Q: What is the target?

A: The delta subunit of ATP synthase from Actinomycetota, or possibly one domain of it.

Q: The target sequence is: MSEGKIARVYATALYQAAREEGRVEQVRRDLGEFVQAMGSSPELRQLLVAEEIADVRKTQVLLELTEGGDELMRNLLRLMVDKKRESELAGVFRAFVHLVEEAEGLVHVEVVSAVPLTAPLQDALRTKIEQSLQKTVELTLTVDKEILGGLRLRIGDRVADASVRHRLERLRALLITPMASLEGSVEAAS
The starting design, a 90-residue minibinder, is: MTKKEKAEARFYKLMIKYNAGHMPEEILEDMLEIVDEALEKGRSIDELFDKIEALFIKWVESGGKPGEEQTPEAKAILDEIEAELDKYFE

Here is the predicted structure of the unmutated complex.
Amino acid sequence: MSEGKIARVYATALYQAAREEGRVEQVRRDLGEFVQAMGSSPELRQLLVAEEIADVRKTQVLLELTEGGDELMRNLLRLMVDKKRESELAGVFRAFVHLVEEAEGLVHVEVVSAVPLTAPLQDALRTKIEQSLQKTVELTLTVDKEILGGLRLRIGDRVADASVRHRLERLRALLITPMASLEGSVEAAS
Amino acid sequence: MTKKEKAEARFYKLMIKYNAGHMPEEILEDMLEIVDEALEKGRSIDELFDKIEALFIKWVESGGKPGEEQTPEAKAILDEIEAELDKYFE
Repeated sequence: MSEGKIARVYATALYQAAREEGRVEQVRRDLGEFVQAMGSSPELRQLLVAEEIADVRKTQVLLELTEGGDELMRNLLRLMVDKKRESELAGVFRAFVHLVEEAEGLVHVEVVSAVPLTAPLQDALRTKIEQSLQKTVELTLTVDKEILGGLRLRIGDRVADASVRHRLERLRALLITPMASLEGSVEAAS
Repeated sequence: MTKKEKAEARFYKLMIKYNAGHMPEEILEDMLEIVDEALEKGRSIDELFDKIEALFIKWVESGGKPGEEQTPEAKAILDEIEAELDKYFE
């Protein structure tokens, strides 16, 4: 519950500020680096959740750790400590990245195959999916030798646009039917 | 996102852009009630938001800071924000 609602609100606020200032990529990079540091530092995570540490002190530490980072990201950190929402930072980053990707028209597609796909086949598959969806597509390639049939497409965990979701469902239906043909092409190319 | 969540994000955007911390909670709560009523009645709230944003910027420029005693100038601006919110309920 809190991840969905709180993360969406703060991420939307940050995204709108960054877009209006023309600094979306800078904010994405800097916030991502900070969230990654949180993931690799139990000490930082413990600091953030400690109730016995005053908000002023938490803010000072966070601003020192992010010295030289984008000021909008640093202001977000101040706000979230003040609202006692610092535990939501990873969710905010994920929601922020999602907003950036929606604005760029990017759709994530997972391709699971029994064998590694050659680069030409990856390009052909990406192009076909992009044409069907009318969106830029990022492929995530996974090899699972236990799949039956050689190739499976999974379209992103979440798609917020109902029109995109409808197109993805039609694409799924079309690809399942010709998957035997596509699988044959993959195997022949190797 | 609901329309109310989008309005919340608009307020938090101001706090992020202008490094204003959080407004006094009463002002934020009043703003969110106004958003609820406006959305239920189909009213536009854009003009109100524009006025509040302009006053918020003036408050920051006057040296206003959350959680601190306000100078008379900064307090007058907060009072003006409250007055603009009160007009909406009339």
Where is the site?

A: On a helical surface of the target, where V9, Y10, A13, L72, L76 and L79 offer nonpolar packing, alongside charged residues such as E20, E21, R78, D82 and K83. All structures and binding outcomes here are computed, with no experiment behind them.

Q: The first mutant changes the binder with A20H, in a loop, and E37N, in helix 2. Neither original residue steadily touches the target. Gain, loss or neutral?

A: A predicted gain, so this becomes the baseline. Binder H20 makes a backbone hydrogen bond to target R78, while N37 makes no steady contact. Binder H22 also packs against target R78, and binder K17 gains a salt bridge to target E21. A better-seated loop may be responsible, but the two changes arrive together, so neither can take the credit.

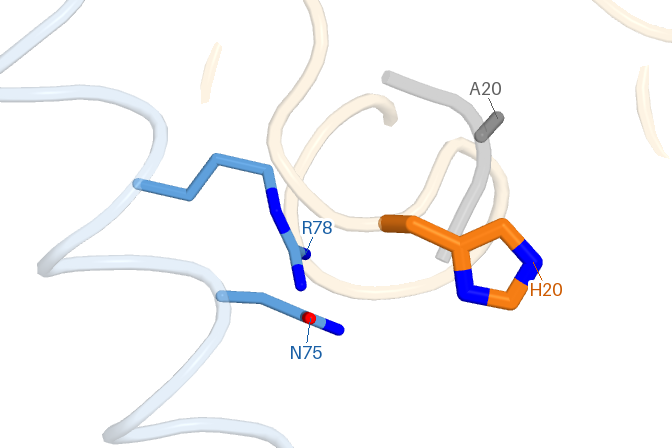
A20H near target N75 and R78, with the old binder overlaid on the new pose, the old side chain gray, the new one orange and target residues blue. In every panel, a dashed line is a polar contact in that particular model; the text follows the consensus of the predictions, so the two can differ.

Q: Binder Y12, in helix 1, packs against target V9, Y10 and L79. Should I worry about Y12L?

A: The prediction leaves binding about the same, and the baseline stays. Leucine loses target V9 but still reaches Y10 and L79, which may preserve enough nonpolar packing here.

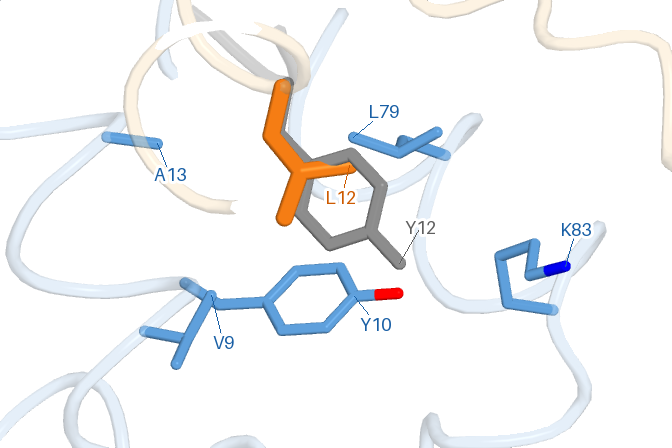
Y12L among target V9, Y10, A13, L79 and K83.

Q: H20M replaces the binder histidine whose backbone bonds to target R78. Is it affinity-enhancing, affinity-reducing or neutral?

A: Affinity-reducing, as modelled. Methionine makes no steady contact, and binder H22 also leaves target R78. Since neither alanine nor methionine makes the backbone bond, histidine probably helps the loop adopt a shape that allows it.

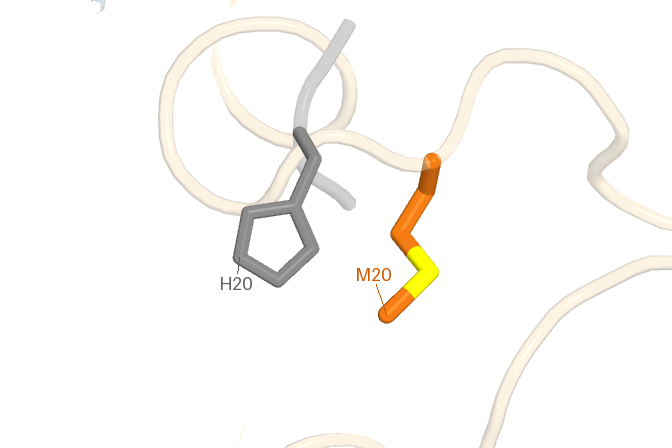
H20M, with the old binder overlaid on the new pose.

Q: Binder A9 packs against target V9 and T12. Binder K13 lies along target A13, Q16 and A17 and forms a salt bridge with E20. Is A9L with K13R expected to keep, gain or lose binding?

A: It is expected to lose a great deal. Leucine trades target V9 for A13, while arginine keeps the salt bridge but leaves target A17. Extra bulk may shift helix 1, though either change could be responsible.

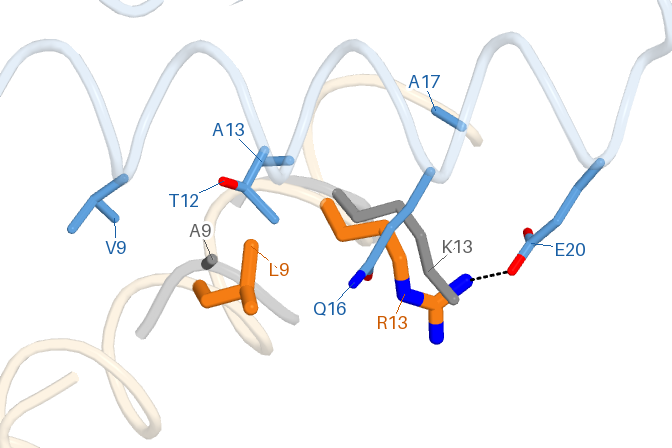
A9L and K13R beside target V9, T12, A13, Q16, A17 and E20.

Q: In the baseline, binder loop residue M23 packs against target L79. Would M23R be a gain or a loss?

A: A large predicted loss. Arginine makes no steady contact, and binder H22 slips off target R78. A charged side chain is probably a poor partner for the leucine, particularly with positive target R78 and K83 nearby.

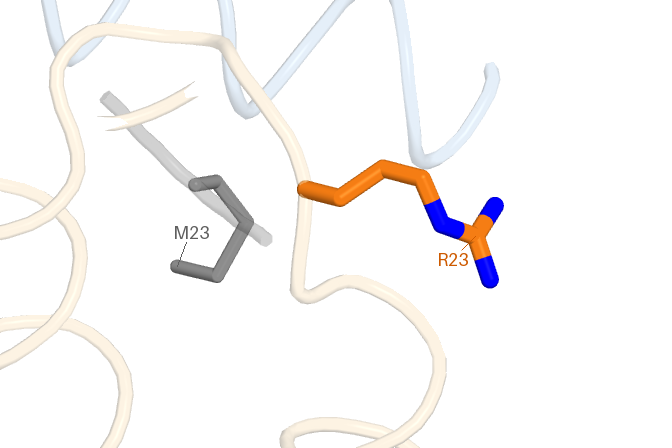
M23R, with the old binder overlaid on the new pose.

Q: Binder F89, in helix 4, has no steady target contact. Which way does F89R shift affinity?

A: Upward, in the prediction, and it joins A20H and E37N in the baseline. Arginine makes no steady contact either, so the interface does not explain the gain.

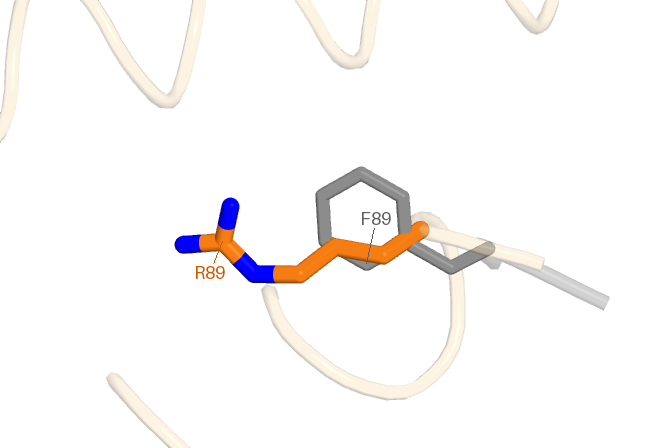
F89R on the binder, with no target residue close enough to draw.

Q: Next come F11Y in helix 1 and E29D in helix 2, both at binder positions without steady target contact. How would you label the pair?

A: As a computed loss. Neither new side chain engages the target, so the contacts offer no explanation.

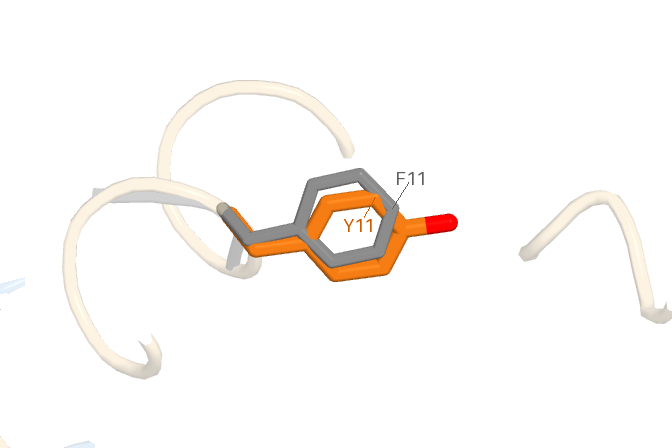
F11Y on the binder, with no target residue in view.

Q: Y12L comes up again, now with F89R present. Binder Y12 still rests on target V9, Y10 and L79. Is there cause for concern?

A: Yes, this time binding is predicted to worsen. Leucine again keeps target Y10 and L79 and loses V9. Those contacts cannot explain the differing verdicts, but leucine looks at best an even substitute.

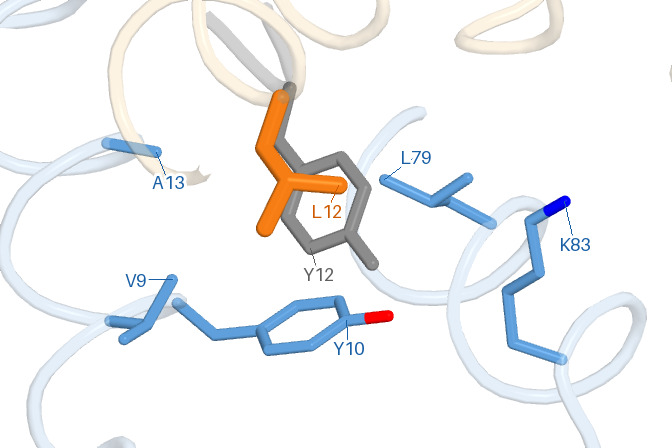
Y12L with target V9, Y10, A13, L79 and K83.

Q: How would you classify F11Y alone, given that binder F11 has no steady contact with the target?

A: Strongly affinity-reducing, by prediction. Tyrosine makes no contact either, yet two backbone hydrogen bonds disappear: binder H20 to target R78, and binder G21 to target L79. The added hydroxyl may disturb the binder's own packing. Why the version with E29D suffers less is unclear.

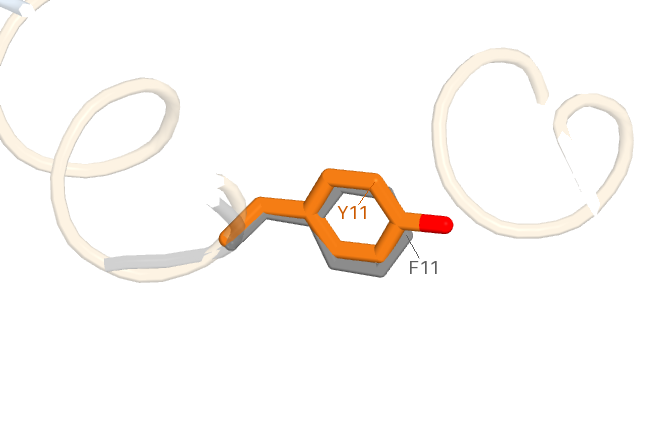
F11Y alone, with no target residue close enough to draw.

Q: Binder M15, in helix 1, has no steady target contact in the baseline. Is M15L likely to keep, gain or lose binding?

A: The prediction is that it loses binding. Leucine only grazes target L79, and binder E8 comes off target V9. The branched side chain may nudge the helix while adding little packing.

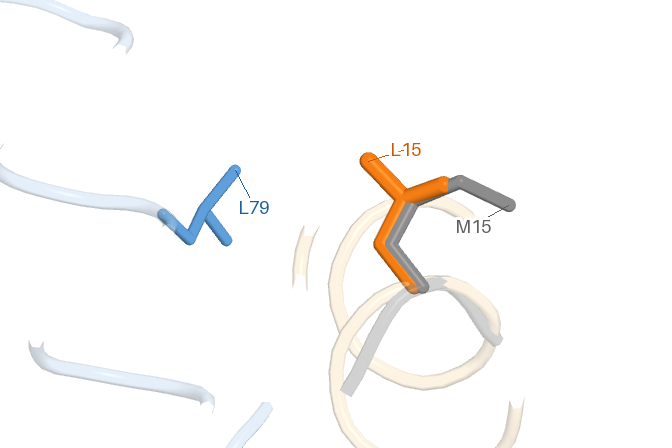
M15L next to target L79.

Q: Y12K puts lysine where the binder's tyrosine meets target V9, Y10 and L79. Gain or loss?

A: A large loss, as computed. Lysine reaches the same residues, but it probably pays a price for bringing a charge onto a largely nonpolar patch. Touching the same partners does not ensure the same fit.

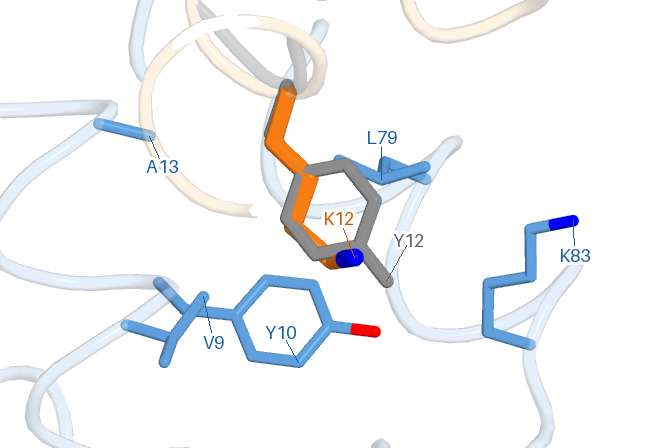
Y12K among target V9, Y10, A13, L79 and K83.

Q: Binder K17 packs against target A17 and forms salt bridges with E20 and E21. Binder E25 pairs with target K83. Which way does affinity move with K17Y and E25Y?

A: Sharply downward, in the model. Binder Y17 packs against and hydrogen bonds to target E21, while Y25 just brushes target D82. The salt bridges at both positions vanish, as do the backbone bonds from binder H20 and G21. Lost charge pairing is a likely cause, though this mutant cannot apportion the blame.

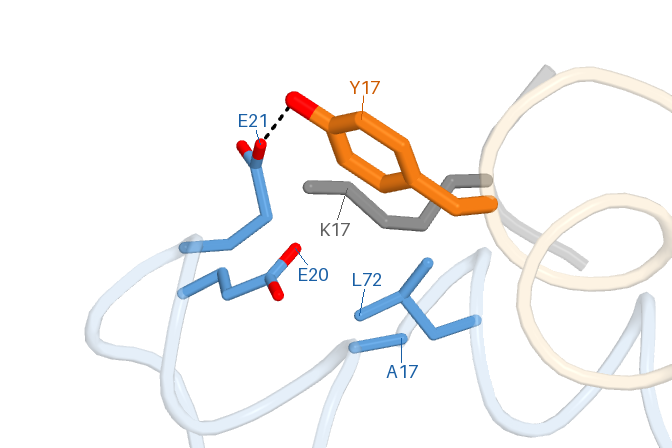
K17Y beside target A17, E20, E21 and L72.

Q: Binder E8 packs against target V9, and binder A9 against target V9 and T12. Is E8G with A9M a gain, a loss or neutral?

A: A large predicted loss. Glycine hardly reaches target V9, and methionine leaves it, resting on T12, A13 and Q16. Glycine can destabilize a helix, and methionine may crowd the interface. Both mutants that enlarge binder A9 fare badly, but each carries a second change.

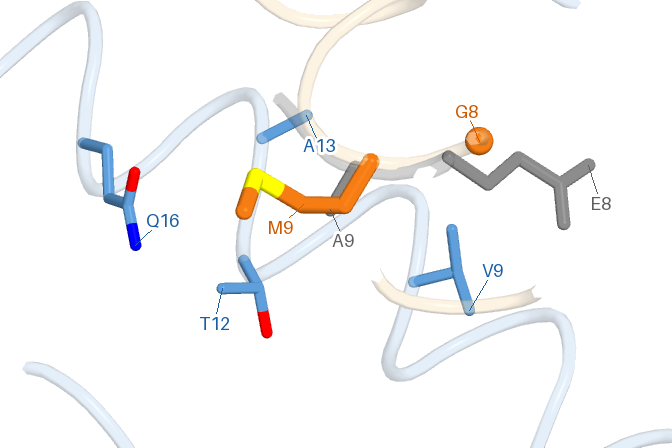
E8G and A9M near target V9, T12, A13 and Q16.

Q: Binder G21 makes a backbone-to-backbone hydrogen bond with target L79. Could G21S wreck binding?

A: Yes, binding is predicted to be far worse. Serine only skims target D82, and both that bond and the one from binder H20 to target R78 are lost. Glycine allows backbone angles that other residues resist, and this loop probably needs them.

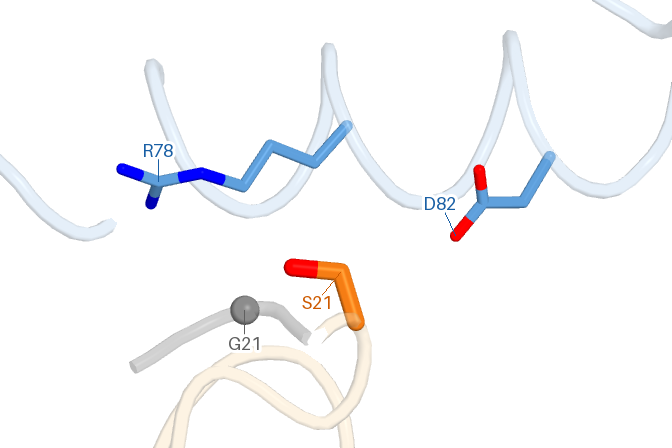
G21S near target R78 and D82, with the old binder overlaid on the new pose.

Q: Y12V replaces the binder ring that spans target V9, Y10 and L79. Does it enhance affinity, reduce it or leave it alone?

A: It greatly reduces modelled affinity. Valine touches target Y10 and A13 but misses V9 and L79, and binder I16 and G21 also lose target L79. Valine seems too short to span the patch, whereas leucine, which fares better, still reaches target L79.

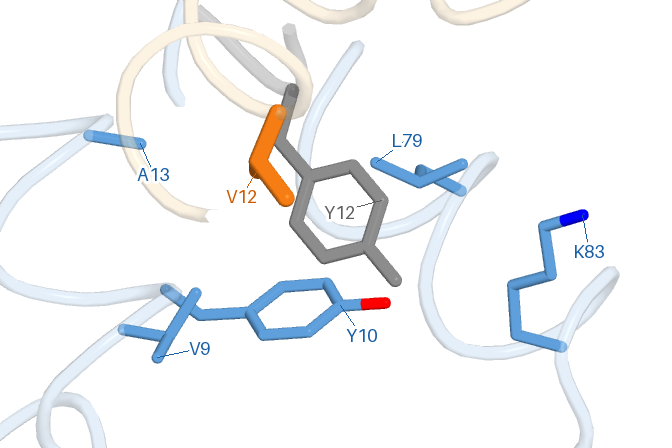
Y12V with target V9, Y10, A13, L79 and K83.

Q: K17F replaces the binder lysine that lies on target A17 and pairs with E20 and E21. Should binding hold, rise or fall?

A: It is expected to fall steeply. Phenylalanine packs against those same residues but cannot form salt bridges, and the loop's backbone bonds to target R78 and L79 disappear. With no second change involved, this suggests that the acidic patch needs a positive partner.

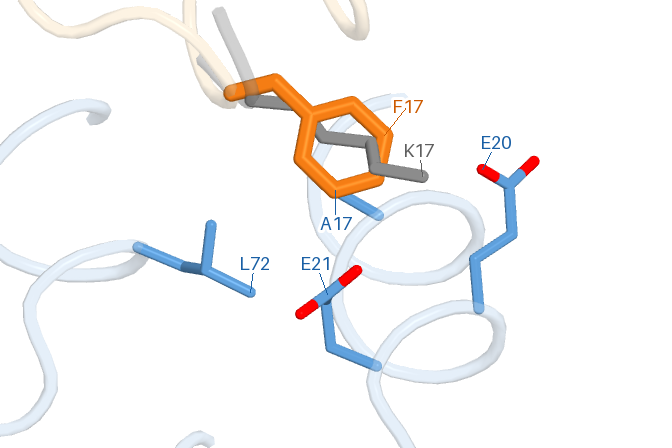
K17F beside target A17, E20, E21 and L72.

Q: Which design is best overall?

A: The one carrying A20H, E37N and F89R. Its predicted binding is far better than the starting design's, and its interface is modelled with confidence.

Its sequence is: MTKKEKAEARFYKLMIKYNHGHMPEEILEDMLEIVDNALEKGRSIDELFDKIEALFIKWVESGGKPGEEQTPEAKAILDEIEAELDKYRE

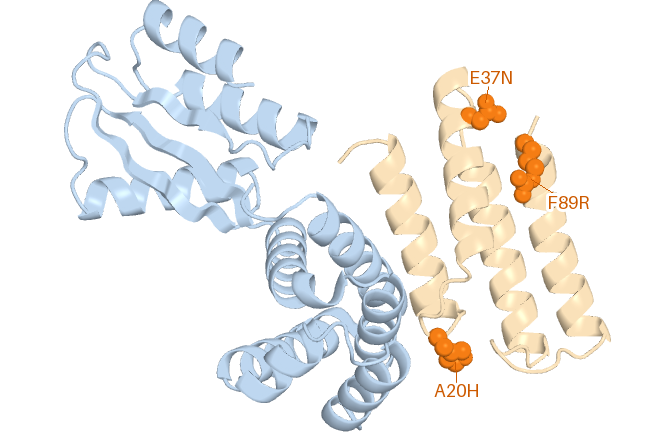
The final complex, with the target pale blue, the binder pale orange and side chains that differ from the start as orange spheres.

Q: What does this target want from a binder?

A: The predictions favor a nonpolar center with complementary charges around it. Binder position 12 does best with a large, uncharged side chain such as tyrosine, spanning target V9, Y10 and L79. Binder M23 also covers target L79, and binder I16, never varied, packs against target A13, L72, L76 and L79.

Around that center, they favor binder K13 and K17 facing target E20 and E21, and binder E25 facing target K83, with the clearest evidence for K17. In the loop, binder H20 and G21 support backbone bonds to target R78 and L79. Away from the contacts, they prefer F11 and R89 in the binder, for uncertain reasons.

They disfavor a positive charge at binder positions 12 and 23, a short side chain at 12, leucine at 15, an aromatic ring at 17 and even a small serine at 21. More tentatively, they argue against added bulk at 9 and glycine at 8.